# Side-chain edits in a minibinder against stage V sporulation protein G

This site on stage V sporulation protein G, from Eubacteriales, poses a mixed chemical problem. Its strands and loops set hydrophobic side chains beside charges, hydroxyls and exposed backbone, so a binder has to cover nonpolar surface without stranding polar groups away from water. The binder here is a helical design of 92 residues. All structures and outcomes below are computed predictions, with no binding measured.

Target sequence: MPTVDVRITSMYPPGEVGSIRGYASATIDSCLAIRGIKVVEGGERGLFVSMPSRKTTEGYKEVCFPVTAEFREQLHNVVLSSYQQALEQSVAQQTAPQPEAPEQAGEEPGLQM

Starting binder sequence: GLYEEYRYQIFNLMVNMFEDMHEAARGSRRKMRAVNRALNEFVREFMKGERSIFDVAAELIRRMKEILPEAEEVELAAKQVEEEEREYRAAQ

Predicted structure:
Amino acid sequence: MPTVDVRITSMYPPGEVGSIRGYASATIDSCLAIRGIKVVEGGERGLFVSMPSRKTTEGYKEVCFPVTAEFREQLHNVVLSSYQQALEQSVAQQTAPQPEAPEQAGEEPGLQM
Amino acid sequence: GLYEEYRYQIFNLMVNMFEDMHEAARGSRRKMRAVNRALNEFVREFMKGERSIFDVAAELIRRMKEILPEAEEVELAAKQVEEEEREYRAAQ
Repeated sequence: MPTVDVRITSMYPPGEVGSIRGYASATIDSCLAIRGIKVVEGGERGLFVSMPSRKTTEGYKEVCFPVTAEFREQLHNVVLSSYQQALEQSVAQQTAPQPEAPEQAGEEPGLQM
Repeated sequence: GLYEEYRYQIFNLMVNMFEDMHEAARGSRRKMRAVNRALNEFVREFMKGERSIFDVAAELIRRMKEILPEAEEVELAAKQVEEEEREYRAAQ
């Protein structure tokens, strides 16, 4: 099995581009780059990967795609794992406590019940 | 199986069509929301796997023709879906 390295090149807030959550590039065995891979939200069924296509007079034709089930699954898993890591980093940066009153622990009502 | 291969092909072409249509709808929030809703519905139906992907694609293509009647991407996708469905049925 080839080595697959993935970088998430962009992410969108949910709904901004419908179910498209972001784009990725993959490098295969450090030798071949694939760009324009899309991460698509499938809800309860999880995330899915859409391979880059070229618009032609005959329709949309994939320009790069796995030809074995094993590699398709590998590429899928690496893209989604990379997306999840990027999402976690983005959420941590966005949801980090706002320092408006960072030492509000004394007022934090941890046992208000 | 053979249907799964066609399902992936339809999924990929539709996602790329919706991406192009999202770009074409820039400048109209109403059209962008309609394209986004259609993309969401397509992906949901694809993941459920309860309906023929050809039927789902055709339905959403008809909706896109109403929303963006000038977009050639919709006609390209329509033709492609019909051709792939015909090939699938002939291979059965």

In the starting model, binder helix 1 lies across the target's strands, with Phe11 against target Val40, Phe48 and Ser50. Helix 2 meets the target loop around Gly18 and extends to target Phe48, while helix 4 faces the target segment from Lys55 to Tyr60. Each step is compared with the parent sequence, the best design up to that point.

## Step 1: Q80T

Q80T outperforms the starting design in silico by a wide margin. On binder helix 4, Gln80 rests against target Gly59 and Tyr60 and hydrogen-bonds to the Tyr60 backbone. Thr80 keeps only the hydrogen bond, which a shorter, less flexible side chain may make at lower cost. Helix 1 contacts also rearrange, so the cause may not be purely local. The edit is carried forward.

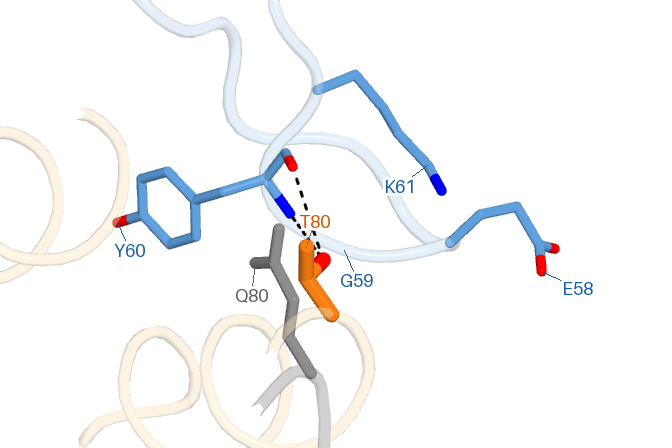
Q80T beside target Glu58, Gly59, Tyr60 and Lys61, with the old side chain gray, the new one orange and target residues blue. Only one of the repeated predictions is pictured each time, with dashes for its possible hydrogen bonds; only those that persist from model to model count as bonds in the text.

## Step 2: N12F + L76Y

Together, N12F + L76Y are predicted to destabilize the complex severely. In the parent, Asn12 on binder helix 1 hydrogen-bonds to the backbone of target Met51, and Leu76 on helix 4 lies along target Lys55 through Tyr60. The variant cannot be placed reliably on the target, so its contacts are unknown. Either aromatic ring may be too bulky, but their effects cannot be separated. Neither edit is kept.

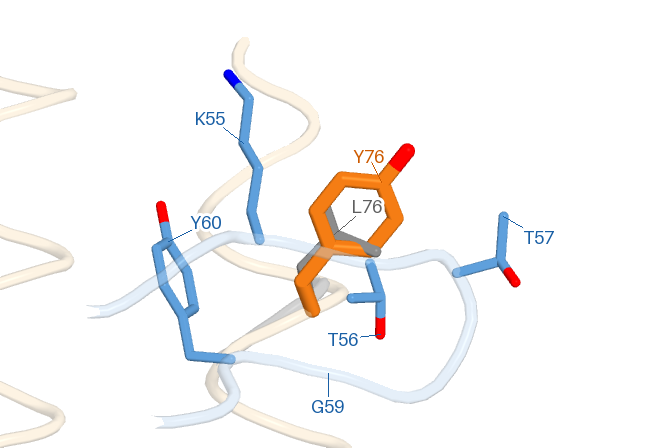
L76Y with target Lys55, Thr56, Thr57, Gly59 and Tyr60.

## Step 3: E73R

With E73R, the design greatly underperforms the parent sequence in silico. Glu73 on binder helix 4 forms a salt bridge with target Lys55 and touches target Tyr60. Arginine instead puts a positive charge near that lysine, and the salt bridge from neighboring binder Glu72 also disappears. Replacing attraction with repulsion is the likely cause, and the edit is dropped.

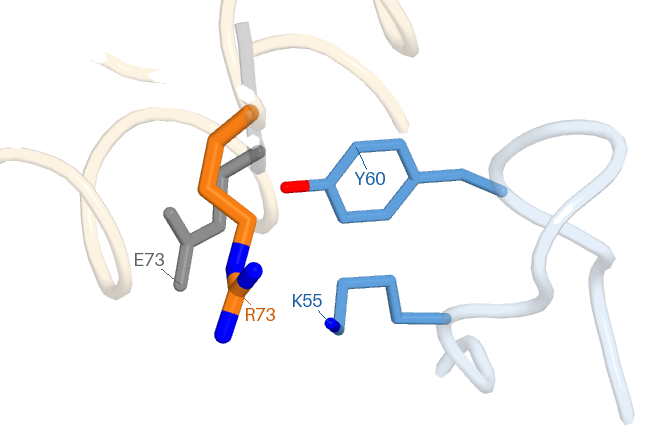
E73R near target Lys55 and Tyr60.

## Step 4: L13E + L39F

The pair L13E + L39F is predicted to stabilize the complex. On binder helix 1, Leu13 only grazes target Ser53 and Tyr60, whereas Glu13 settles against Tyr60. On helix 2, Leu39 contacts target Gly18 and Ile20, whereas Phe39 lies against Ser19 of the same loop. Binder Asn12 also gains hydrogen bonds to target Ser50, Ser53 and Glu62. This step alone cannot divide the credit, and both edits join the parent sequence.

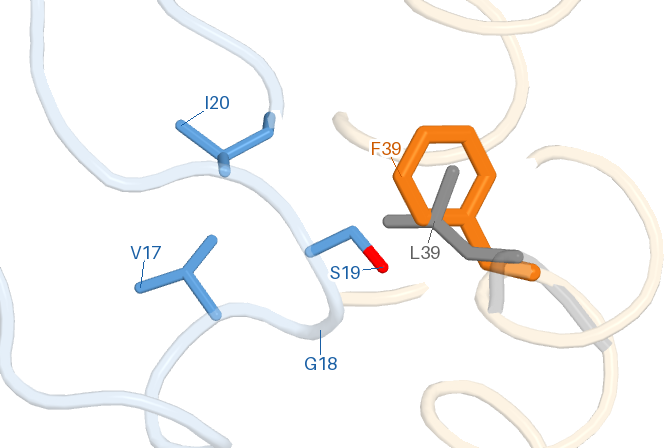
L39F beside target Val17, Gly18, Ser19 and Ile20.

## Step 5: N12K

N12K underperforms heavily in silico and is not kept. Binder Asn12 hydrogen-bonds to target Ser50, Glu62 and the Met51 backbone, and reaches target Ser53 through its own backbone. Lys12 trades this network for a salt bridge with Glu62. A compact amide both donates and accepts hydrogen bonds, and a long side chain that only donates apparently cannot replace it, even with a complementary charge.

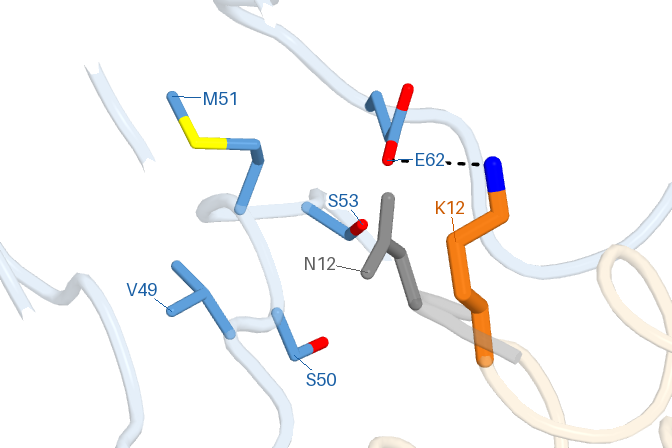
N12K among target Val49, Ser50, Met51, Ser53 and Glu62.

## Step 6: D20Y

D20Y leaves the predicted stability about where it was. Asp20 on binder helix 1 hydrogen-bonds to target Tyr60, while Tyr20 leans on both that residue and target Lys55. The added surface contact may offset the lost hydrogen bond, although nearby contacts shift as well. The parent sequence retains Asp20.

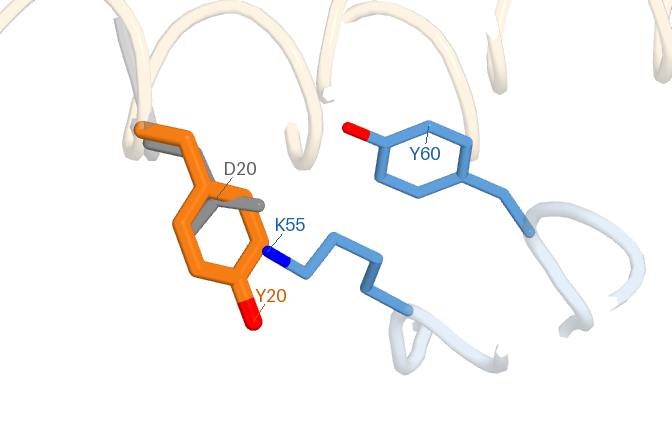
D20Y with target Lys55 and Tyr60.

## Step 7: E13V

In silico, E13V performs on a par with the parent sequence. Binder Glu13 and Val13 both sit against target Tyr60, which suggests that this contact needs some aliphatic surface and has little use for the charge. Glu13 stays.

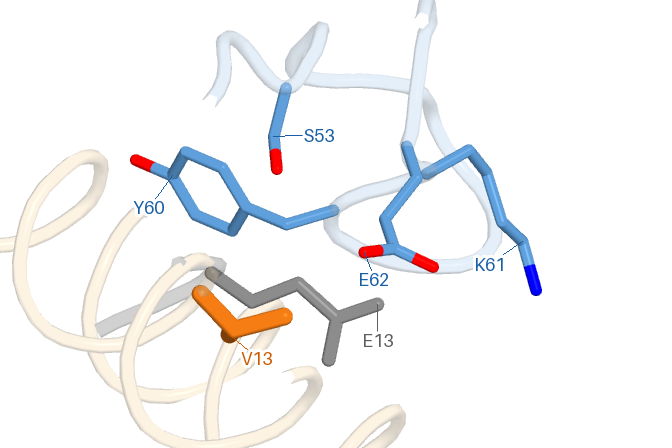
E13V near target Ser53, Tyr60, Lys61 and Glu62.

## Step 8: F39L

The reversion F39L is predicted to destabilize the complex greatly. Binder Leu39 returns to target Gly18 and Ile20 in place of Ser19, and binder Phe18 loses contact with target Val17 and Ile20. The larger ring at position 39 may therefore help seat both helices against this loop. Because binder Glu13 is unchanged, the comparison isolates Phe39 and points to it as the likely source of the gain in step 4. Phe39 remains.

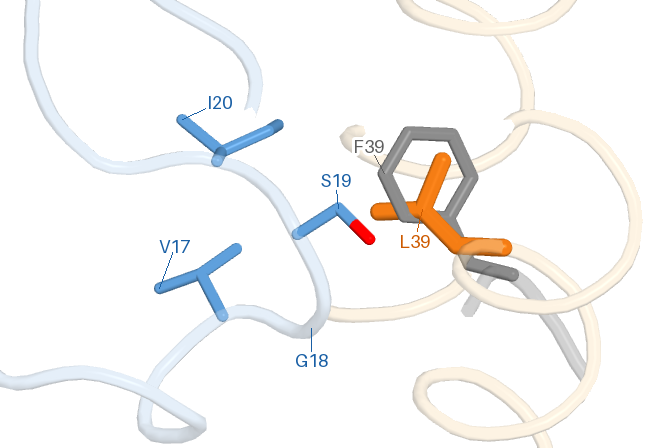
F39L beside target Val17, Gly18, Ser19 and Ile20.

## Step 9: E73Q

E73Q underperforms the parent sequence in silico. Glutamine has roughly the shape of binder Glu73 but no charge, so it forms no salt bridge with target Lys55 and only brushes that residue and target Tyr60. The penalty is milder than with arginine, as expected if attraction is removed without adding repulsion. The edit is discarded.

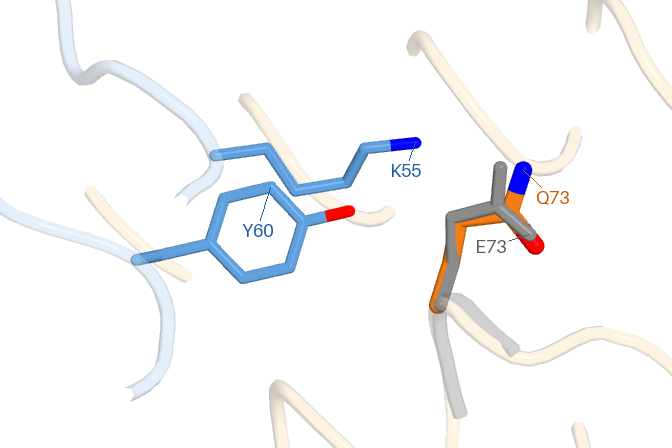
E73Q with target Lys55 and Tyr60.

## Step 10: E72D

E72D makes no appreciable difference to the prediction. Glu72 on binder helix 4 has its own salt bridge with target Lys55, whereas the shorter Asp72 has no lasting contact with the target. That bridge seems dispensable, perhaps because binder Glu73 still pairs with the lysine. The parent sequence is unchanged.

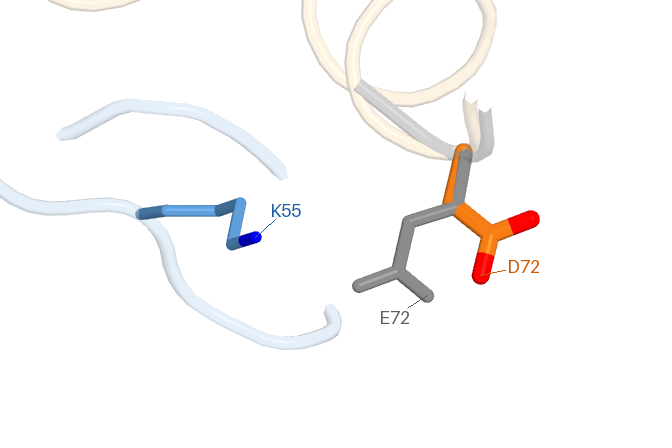
E72D and target Lys55.

## Step 11: K48S

The K48S variant roughly matches the parent sequence in silico. Lys48 on binder helix 2 makes only glancing contact with target Arg45, and Ser48 makes no persistent contact at all. Removing a positive charge near an arginine could help in principle, but this position is probably too peripheral to matter. Lys48 is retained.

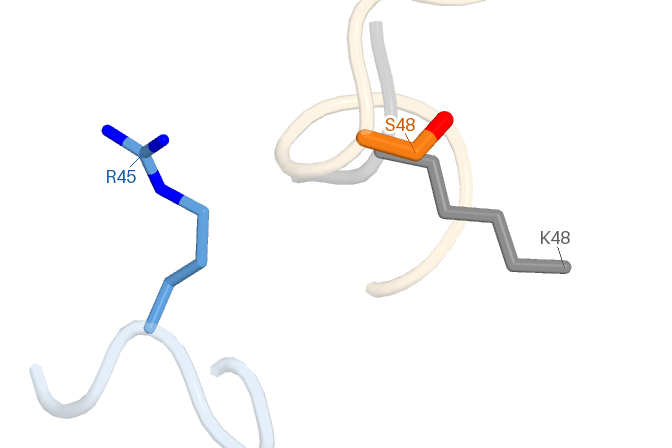
K48S and target Arg45.

## Step 12: N12H

A large destabilization is predicted for N12H. Binder His12 preserves the asparagine's hydrogen bonds to target Ser50 and the Met51 backbone, but those to target Glu62 and Ser53 are lost. The rigid, bulkier ring seems able to satisfy only part of this polar site. A new salt bridge between binder Glu83 and target Lys61 does not make up the difference, and the edit is dropped.

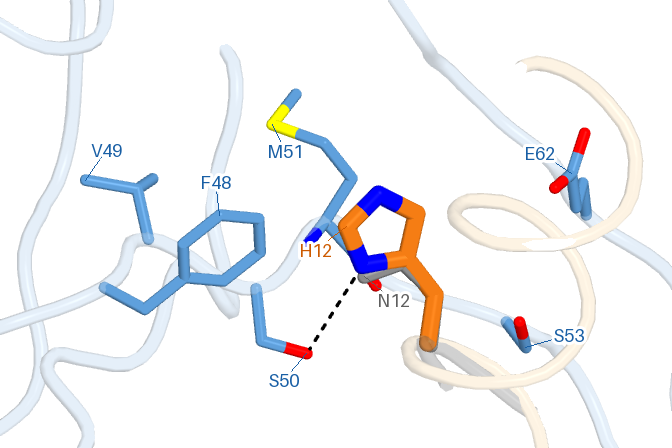
N12H among target Phe48, Val49, Ser50, Met51, Ser53 and Glu62.

## Step 13: E19D

With E19D, the binder underperforms in silico. Glu19 on binder helix 1 hydrogen-bonds to target Tyr23 and forms a salt bridge with target Lys38. Asp19 still touches both and keeps the hydrogen bond, but loses the salt bridge. Being one methylene shorter, it probably cannot position its carboxylate for both partners. Glu19 stays.

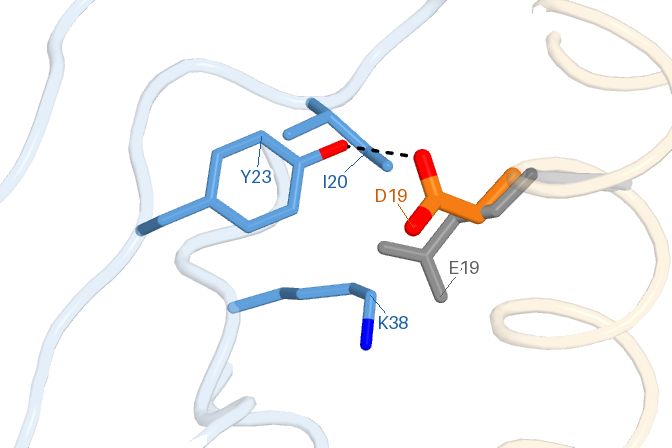
E19D near target Ile20, Tyr23 and Lys38.

## Step 14: N16A

N16A is predicted to stabilize the complex and is carried forward. Asn16 on binder helix 1 lies against target Ser53 and Tyr60 and hydrogen-bonds to the Ser53 backbone. Ala16 touches the same residues without that bond, while binder Asp20 gains close contact with Tyr60. Alanine favors helices and has no amide to strip of water, and either property may outweigh the missing hydrogen bond.

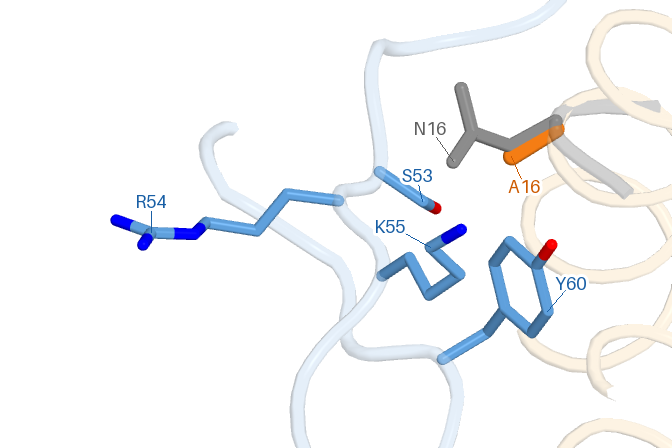
N16A beside target Ser53, Arg54, Lys55 and Tyr60.

## Step 15: E73R + E83V

The combination E73R + E83V underperforms the updated parent sequence in silico. Binder Arg73 again replaces the salt bridge to target Lys55 with a like-charge approach. Farther along helix 4, Glu83 only skims target Glu58, and Val83 has no stable contact. Step 3 makes the arginine the likelier cause. The loss is smaller here, but the parent differs too, so valine cannot be credited with softening it. Neither edit is kept.

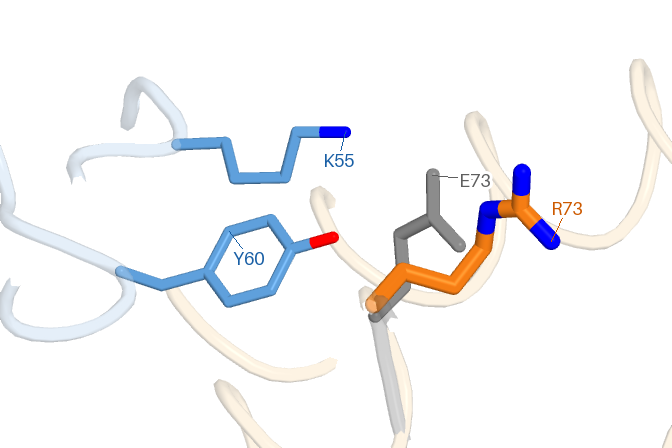
E73R with target Lys55 and Tyr60.

## Step 16: N12Q + E73Q

For N12Q + E73Q, the prediction is a strongly destabilized complex. Binder Gln12 holds the hydrogen bonds to target Glu62 and the Met51 backbone, while those to target Ser50 and Ser53 disappear. Binder Gln73 again gives up the salt bridge with target Lys55. E73Q alone costs less in an earlier parent, which suggests that the longer amide at position 12 adds to the loss, although N12Q is not tested alone. Both edits are discarded.

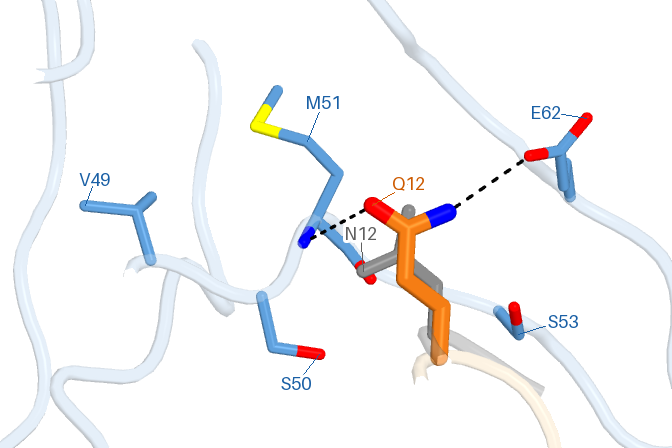
N12Q among target Val49, Ser50, Met51, Ser53 and Glu62.

## Step 17: E73D

E73D is essentially neutral in silico. Binder Asp73 loses the glutamate's close packing against target Lys55 and Tyr60 but maintains the salt bridge with Lys55. Taken with the glutamine and arginine variants, this implies that charge matters more than length here. The parent sequence keeps Glu73.

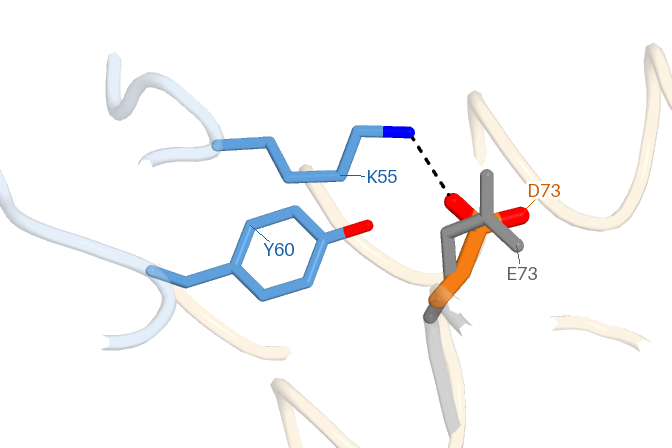
E73D near target Lys55 and Tyr60.

## The resulting design: L13E + N16A + L39F + Q80T

The best design in the series is the one from step 14. It far outperforms the starting design in silico, and its interface is modelled with confidence.

Final binder sequence: GLYEEYRYQIFNEMVAMFEDMHEAARGSRRKMRAVNRAFNEFVREFMKGERSIFDVAAELIRRMKEILPEAEEVELAAKTVEEEEREYRAAQ

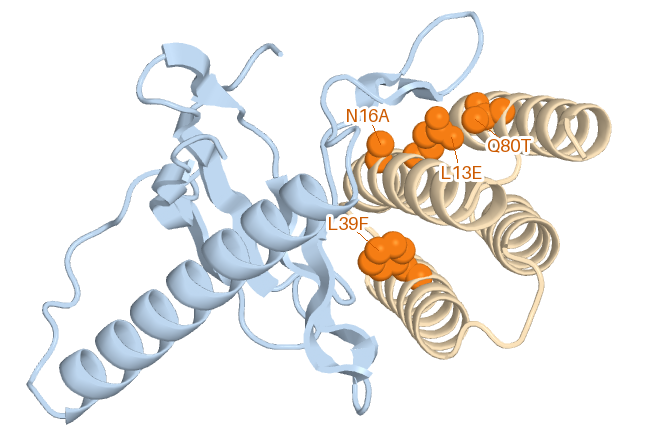
The whole final complex, with the target pale blue, the binder pale orange and the side chains that differ from the start as orange spheres.

## What this target wants from a binder

The predictions favor a precise polar fit at binder position 12, where asparagine links target Ser50, Met51, Ser53 and Glu62. Lysine and histidine each carry a large penalty, as do the paired edits containing phenylalanine or glutamine. At binder position 39, facing the target loop around Ser19, phenylalanine is strongly preferred to leucine.

The target's Lys38 and Lys55 are best met, in these models, by acidic side chains. Binder position 19 appears to need the reach of glutamate to pair with Lys38. Position 73 accepts glutamate or aspartate opposite Lys55, but fares worse with glutamine or arginine. Near target Tyr60, the predictions favor compact binder residues, with alanine at 16 and threonine at 80 ahead of the larger amides.

Binder Phe11, Val43, Phe46 and Met47 cover the hydrophobic patch at target Val40 and Phe48, although no edit tests them. Binder positions 13, 20, 48 and 72 tolerate the single edits tried. Overall, the predictions favor keeping the aromatic ring against the loop and small residues at 16 and 80, while avoiding a larger side chain at 12, a shorter acid at 19 or the loss of negative charge at 73.